The target is a SAV-6107-like HEPN domain-containing protein from Streptomyces. Its binding site is largely helical, a surface of glycine, alanine and leucine bordered by arginines.

Target sequence: MRAEAPVHRWPDVGRMVDWRSADALVLTADSVLNRAVEAPPARELVEERSRRLRRGLGEWCEVFAGATHPGARALVRAGRRRVSRPEGGGGEENAWLVLRQVAALVRGFHDLAVRLRGHEGAESP

The starting design was an 86-residue minibinder: SRDLFEVLMSVLAKTGDDTEESEAEDQFLILALQGLARSDGDSDEFSDEFVKAIASEKAKNIGSDDPKIQELTERFAEAVRELAAA

In silico complex, binder last:
């Protein structure tokens, strides 16, 4: 019996992820990231996008909670800190910067999950 | 066609002492992801966007003078340049 655990544990993203929702959310993340950092949108839009992206970020953190790869653990750690972090009272520029951080993490999780999905497809007869 | 995201993950995986939680590592990761998103995977454009992202964070006093961020940034930027030159 081998005593060593696998070096990396990965979630079964093909089964665990609602890909329609994930793909729609990443488009929202991209729209945030494609906007110039010095040109925040209206406050109401920042707040709306933040609610959606933070919720999705939390769901991504749950999908990857058991992953052992250091990059995945870094994404989960950073994501959890951002999901729980308030947007800062009255600081519209800070809320925009935080939203961009959340969007970047959502994009990162999505990129990782897509890569894992591709490997599952290649291995799945 | 270039997998800059996988290069980023590889750089993070090679840091052998990183069980310690660090805002510096979070910040490096977020800056790299922002650069990847804006460059759309083009390694030359990525290097420029990554530098802009760091400069913007330093200008707002959010950035870190932590040598670990600077080391990780240089290692990642070097790996990106090597990939682009291949």
């Amino acid at each position: 019996m081998r005593a060593e655990a696998p070096v990396h544990r990965w979630p079964d993203v093909g089964r665990m992820v609602d890909w329609r929702s994930a793909d729609a959310l990443v488009l929202t993340a991209d729209s945030v990231l494609n906007r110039a950092v010095e040109a925040p949108p209206a406050r109401e839009l920042v707040e709306e996008r933040s609610r959606r992206l933070r919720r999705g970020l939390g769901e991504w953190c749950e999908v990857f909670a058991g992953a052992t790869h250091p990059g995945a653990r870094a994404l989960v750690r950073a994501g959890r800190r951002r999901v729980s972090r308030p947007e800062g009272g009255g600081g519209e520029e800070n809320a925009w910067l935080v939203l961009r951080q959340v969007a970047a993490l959502v994009r990162g999780f999505h990129d990782l999950a897509v890569r894992l999905r591709g490997h599952e497809g290649a291995e799945s007869p | 066609s270039r997998d800059l995201f996988e290069v980023l993950m590889s750089v993070l995986a090679k840091t052998g002492d990183d069980t310690e939680e660090s805002e510096a590592e979070d910040q490096f990761l977020i800056l790299a992801l922002q650069g990847l998103a804006r460059s759309d995977g083009d390694s030359d454009e990525f290097s420029d966007e990554f530098v802009k992202a760091i400069a913007s964070e330093k200008a707002k006093n959010i950035g870190s003078d932590d040598p670990k961020i600077q080391e990780l940034t240089e290692r990642f930027a070097e790996a990106v340049r090597e990939l682009a030159a291949a």

All structures and effects on binding described here were predicted by computation, and none was measured. Each candidate was made from the best design so far, called the parent sequence, and compared with it. Replacements always refer to the binder.

The first candidate combined D3W, F5H, I30Y and K60V and was predicted to be very harmful. In the parent sequence, Asp3 formed a salt bridge with target Arg115, Phe5 lay over target Gly108 and Leu112, and Ile30 met target Gln101 and Leu105. The candidate could not be placed reliably on the target, so no single replacement could be blamed.

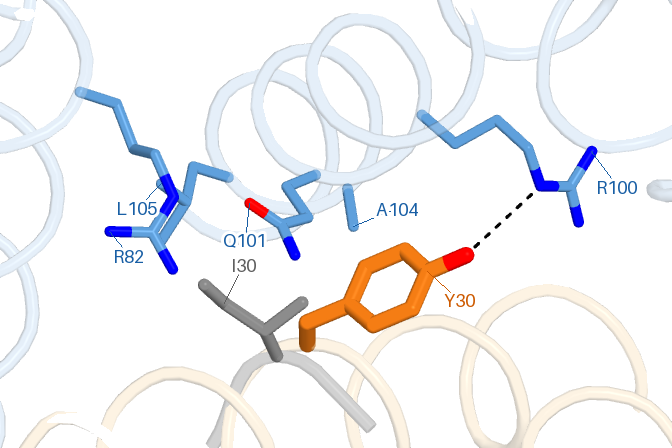
I30Y near target Gln101, Ala104 and Leu105, with the old side chain in gray, the new one in orange and target residues in blue. The close-ups each come from a single predicted structure, whose polar contacts are dashed; the description keeps to bonds found in a majority of the models.

D26M alone was predicted to be strongly harmful. Asp26, on the binder's second helix, had paired with target Arg77, Arg81 and Arg82. With methionine no dependable complex emerged, probably because a neutral side chain cannot balance that cluster of positive charge.

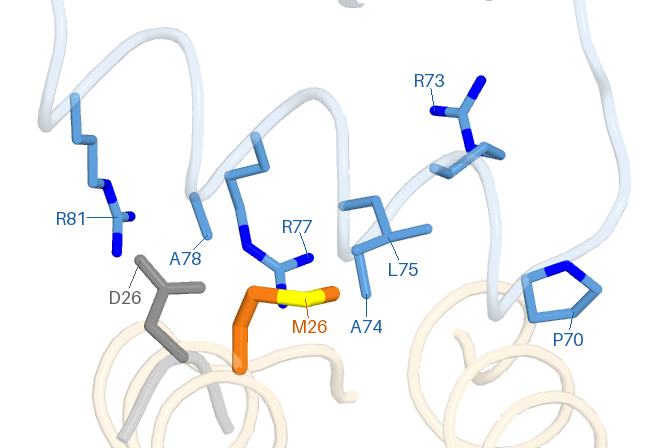
D26M laid onto the parent's pose, near target Arg77, Ala78 and Arg81.

Together, F5M, E6K, E23L and Q34N were predicted to be very harmful. On the binder's first helix, Met5 kept target Leu112 and Arg115 but lost the ring's contacts with Gly108 and Asp111. Binder Lys6 gave up the glutamate's contact with Arg115, plausibly through charge repulsion.

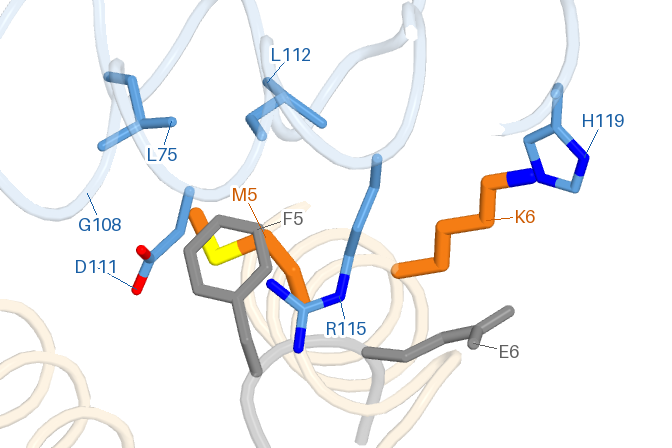
F5M and E6K near target Gly108, Asp111, Leu112 and Arg115.

For E23R, D26N and L29V, the prediction was severely harmful, and no trustworthy binding arrangement was found. Binder Asp26 lost its charge, position 23 turned positive near target Arg81, and binder Leu29, which had covered target Ala74 and Leu75, was shortened. Any of these could have contributed.

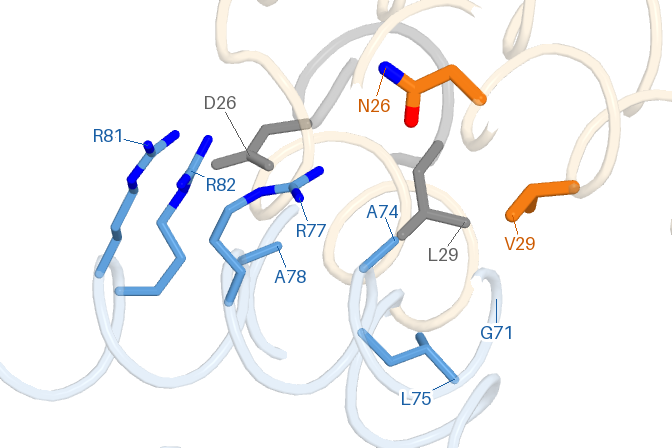
D26N and L29V laid onto the parent's pose, near target Ala74, Leu75, Arg77 and Arg81.

The candidate carrying E6Q, L12F, S22Y and K60Q was predicted to be harmless but no better, so the parent sequence stayed. Binder Phe12 spread from target Gly71 onto Pro70 and Ala74, and binder Tyr22 leaned on target Arg77. These gains may have been offset as binder position 60 left target Leu97 and binder Asp26 parted from target Arg82.

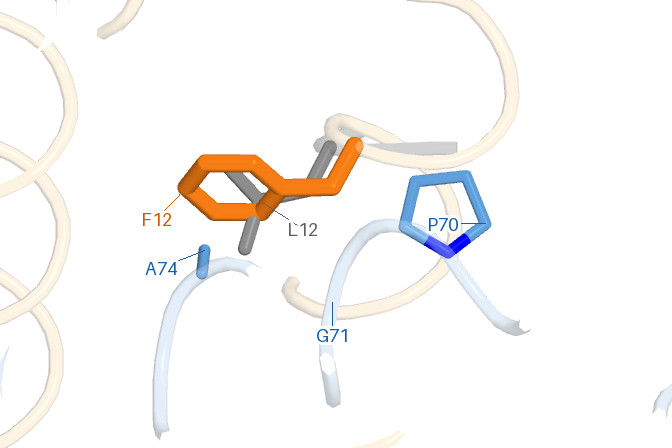
L12F beside target Pro70, Gly71 and Ala74.

L83A was predicted to be helpful and entered the parent sequence. Neither side chain at this position, on the binder's fourth helix, had a lasting target contact. Salt bridges appeared elsewhere, from binder Asp17 to target Arg73 and from binder Glu23 to target Arg82, suggesting an indirect effect.

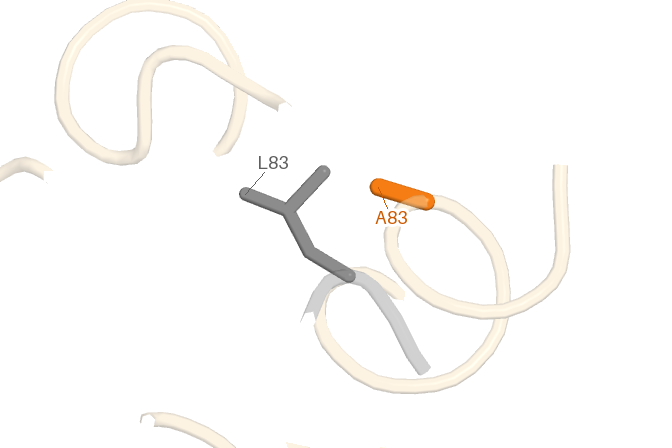
L83A, with no target residue close enough to draw.

Pairing Q34L with E45N was predicted to be helpful, and both were carried forward. Binder Gln34 had only grazed the target, whereas leucine settled against target Ala104, a plausible nonpolar match. Binder loop position 45 stayed out of contact, while binder Glu57 gained a salt bridge to target Arg100. Neither replacement was tested alone.

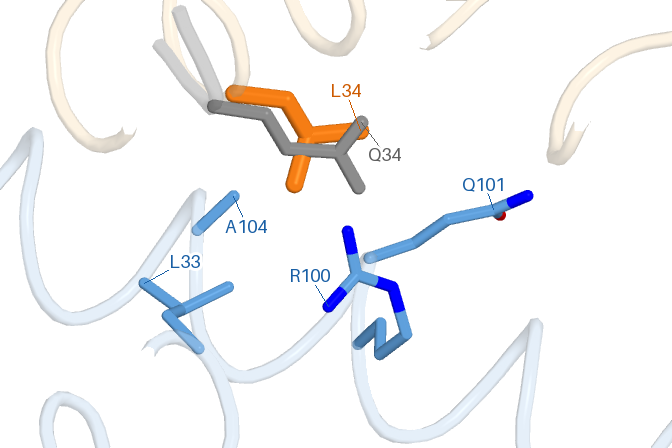
Q34L among target Leu33, Arg100, Gln101 and Ala104.

S1K, L34E and E57F made a candidate predicted to be harmful. Binder Glu34 lost the leucine's fit against target Ala104, and binder Phe57 could not keep the salt bridge to target Arg100. Position 1 made no stable contact either way, leaving those losses as the likelier causes.

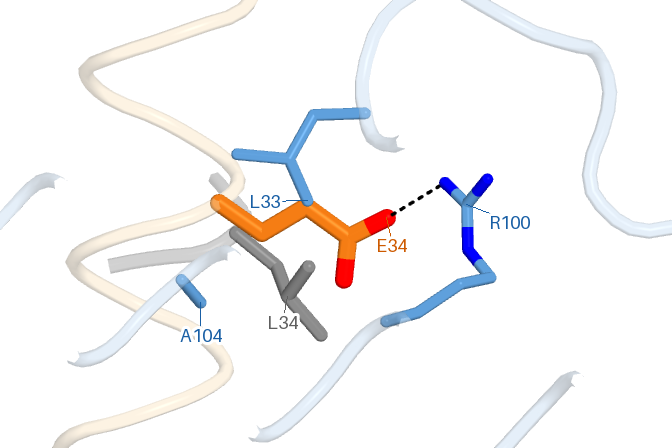
L34E near target Leu33, Arg100 and Ala104.

The combination of D26S, L33M and K60A was predicted to be very harmful. Binder Ser26 still touched target Ala78 but lacked the salt bridges to Arg77 and Arg81. Binder Met33 kept target Gly108 while losing Ala104 and Leu105, and binder Ala60 dropped the lysine's contacts with target Val37 and Glu38.

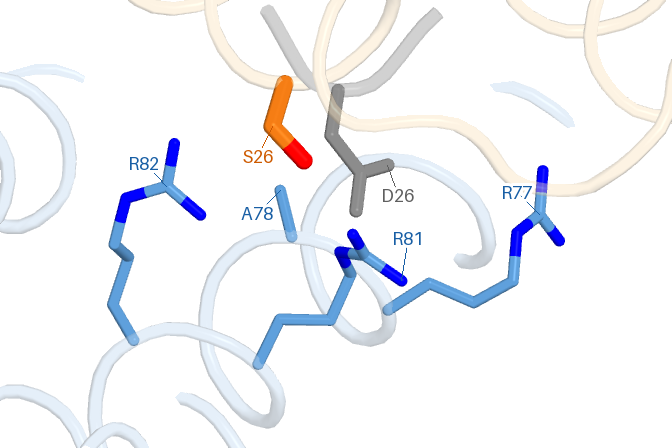
D26S facing target Arg77, Ala78, Arg81 and Arg82.

R2K, E6D and E25I were jointly predicted to be helpful and joined the parent sequence. Binder Asp6 formed a salt bridge with target Arg115, which the longer glutamate had only rested against. That may have outweighed the salt bridge to target Arg77 surrendered at binder position 25. Position 2 remained off the interface.

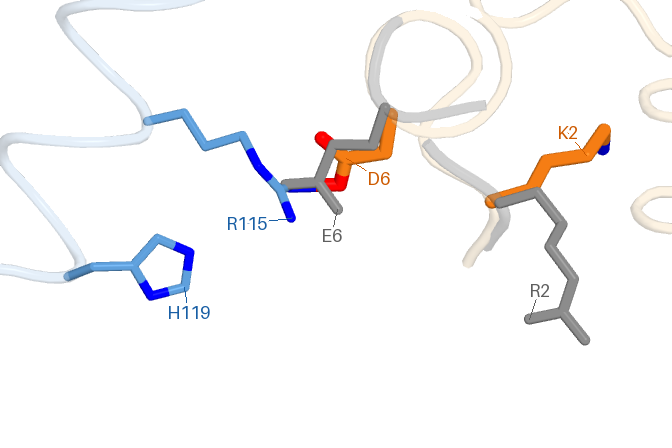
E6D and R2K with target Arg115 and His119.

Next came S10A, Q27N, D40G and D44E, which were predicted to be helpful as a group and were kept. Binder Asn27 brushed target Arg82, and the other replaced positions had no persistent target contact before or after. The contacts did not explain this gain.

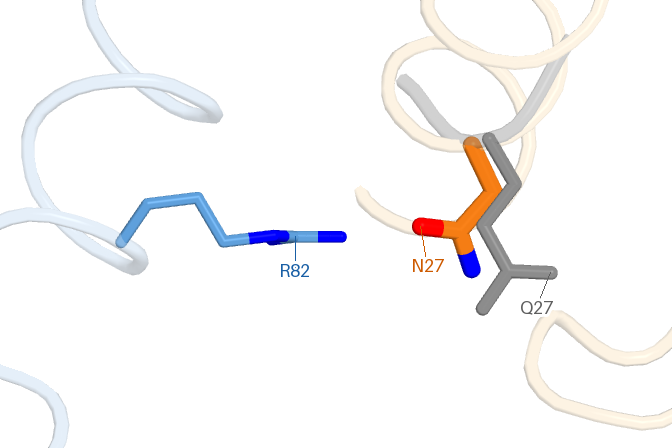
Q27N beside target Arg82.

On its own, K58L was predicted to be harmful. Neither lysine nor leucine at this binder loop position engaged the target consistently, so the interface offered no explanation.

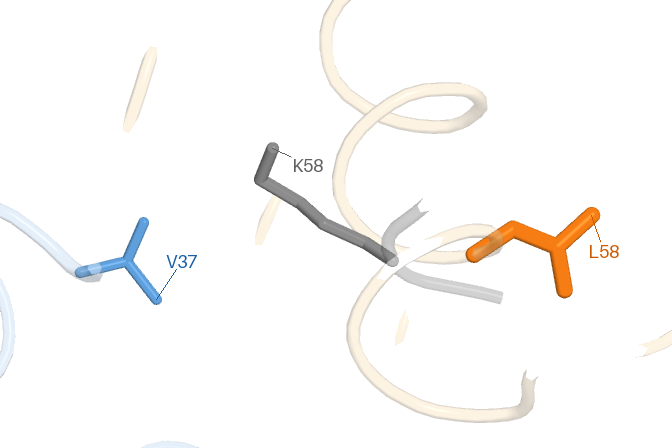
K58L with target Val37.

A candidate with D26W, I30L, L34M and I62F was predicted to be severely harmful and yielded no reliable complex. Tryptophan put a bulky, neutral ring where binder Asp26 had paired with target Arg77 and Arg81. The packing of binder Ile30 on target Leu105 and binder Leu34 on target Ala104 may also have suffered.

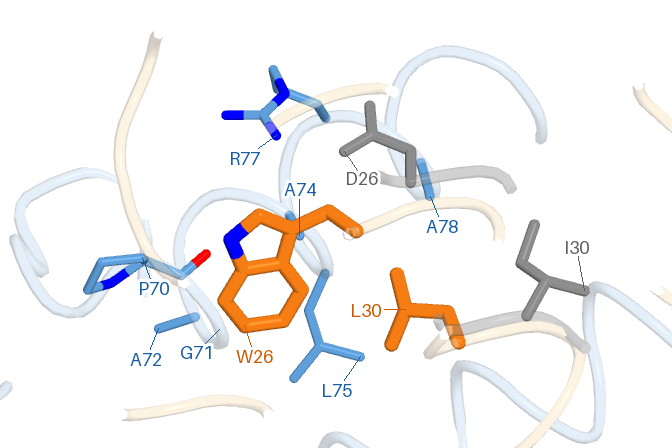
I30L and D26W laid onto the parent's pose, near target Ala74, Leu75, Arg77 and Ala78.

When L33M accompanied K58L, the result was predicted to be very harmful. Binder Met33 retained target Ala104 and Gly108 but traded Leu105 for Arg107, while binder Leu58 stayed out of contact. Because K58L alone had cost less, methionine probably added to the damage, perhaps by fitting this patch less snugly than branched leucine.

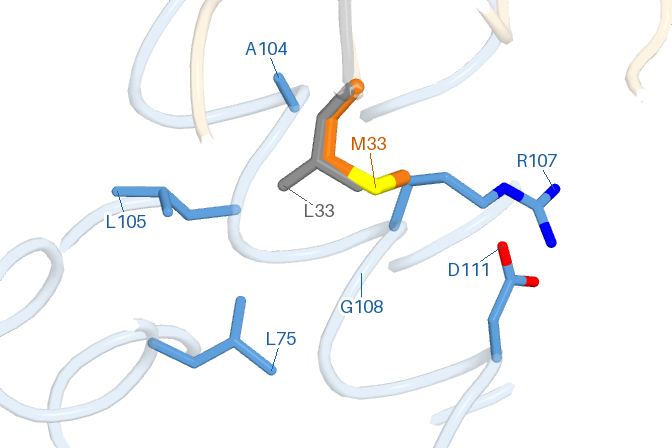
L33M among target Ala104, Leu105, Arg107 and Gly108.

S22W, N27Q and L33F were together predicted to be strongly harmful. Binder Trp22 added target Ala78 to the serine's contact with Arg77, and binder position 27 still skimmed target Arg82. Binder Phe33 reached target Leu75 but, like methionine, lost Leu105, which again suggested that this contact mattered.

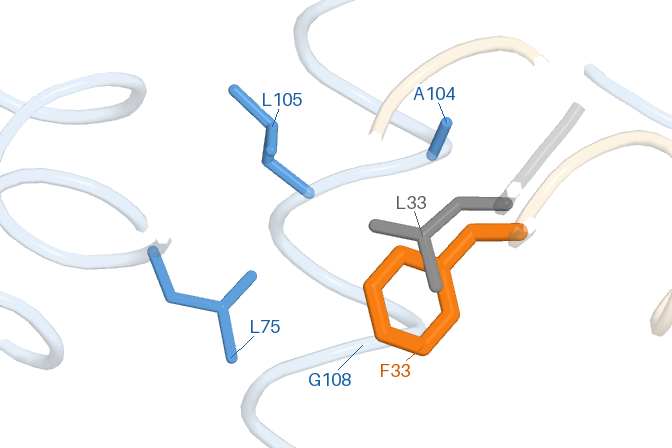
L33F among target Leu75, Ala104, Leu105 and Gly108.

The set L29Y, A37Y and I62R was predicted to be very harmful. Binder Tyr37 kept the alanine's contact with target Leu33, reached target Arg107 and hydrogen-bonded to target Asp111. However, binder Tyr29 lost target Ala74, binder Arg62 made no lasting contact, and binder Asp17 lost a salt bridge to target Arg77. The larger side chains may have shifted how the binder sat.

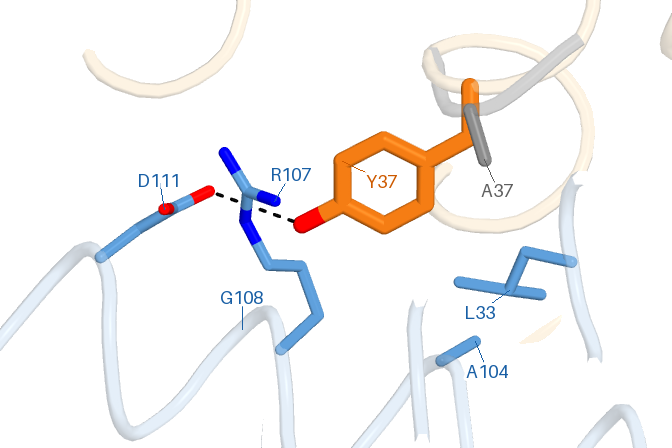
A37Y near target Leu33, Arg107 and Asp111.

The single replacement F5L was predicted to be harmful. Leucine held on to target Asp111 and Leu112 but no longer covered Gly108 or Arg115. Like methionine earlier, it seemed unable to span the surface that the flat aromatic ring had occupied.

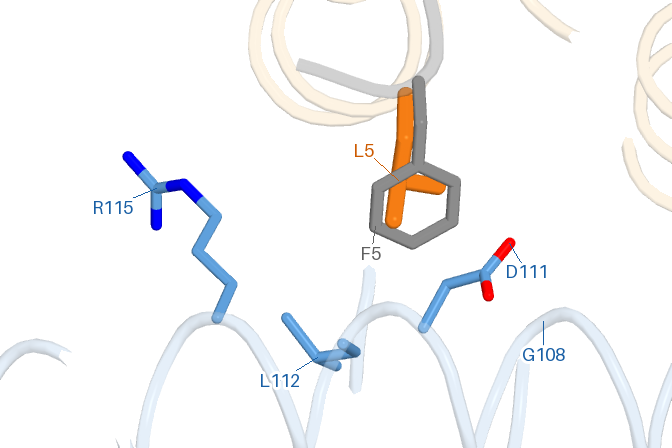
F5L beside target Gly108, Asp111, Leu112 and Arg115.

The best design carried R2K, E6D, S10A, E25I, Q27N, Q34L, D40G, D44E, E45N and L83A, and was predicted to be far better than the starting design.

Its sequence was: SKDLFDVLMAVLAKTGDDTEESEAIDNFLILALLGLARSGGDSENFSDEFVKAIASEKAKNIGSDDPKIQELTERFAEAVREAAAA

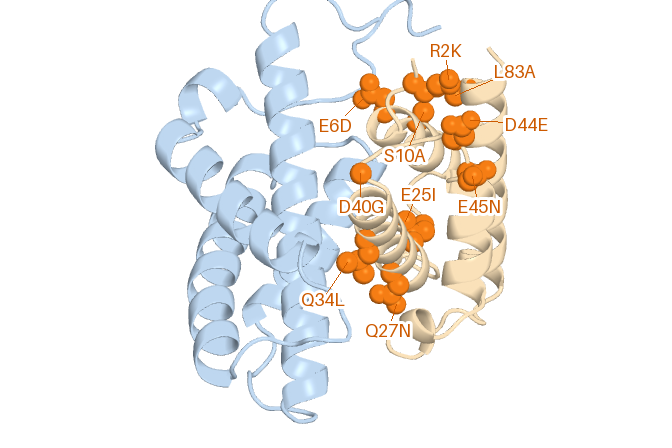
The whole final complex, with the target in pale blue, the binder in pale orange and side chains that differ from the start as orange spheres.

Against this target, the predictions favored a closely fitted nonpolar center with acidic residues facing the surrounding arginines. In the center, they preferred binder Phe5 over target Gly108 and Leu112, binder Leu33 against target Leu105, and probably binder Leu34 on target Ala104. Binder Leu29, Ile30 and Ala37 completed that surface, although they were only ever replaced in groups. At the rim, binder Asp26 facing target Arg77 and Arg81 had the clearest support, accompanied by binder Asp3 and Asp6 at target Arg115 and binder Asp17 at target Arg73 and Arg77.

The predictions argued against removing the binder's negative charge at position 26, giving up its phenyl ring at position 5, or crowding its second helix with aromatic side chains at positions 29, 30, 33 and 37. They also preferred binder Ala83 and Lys58 to leucine, although neither bore steadily on the target.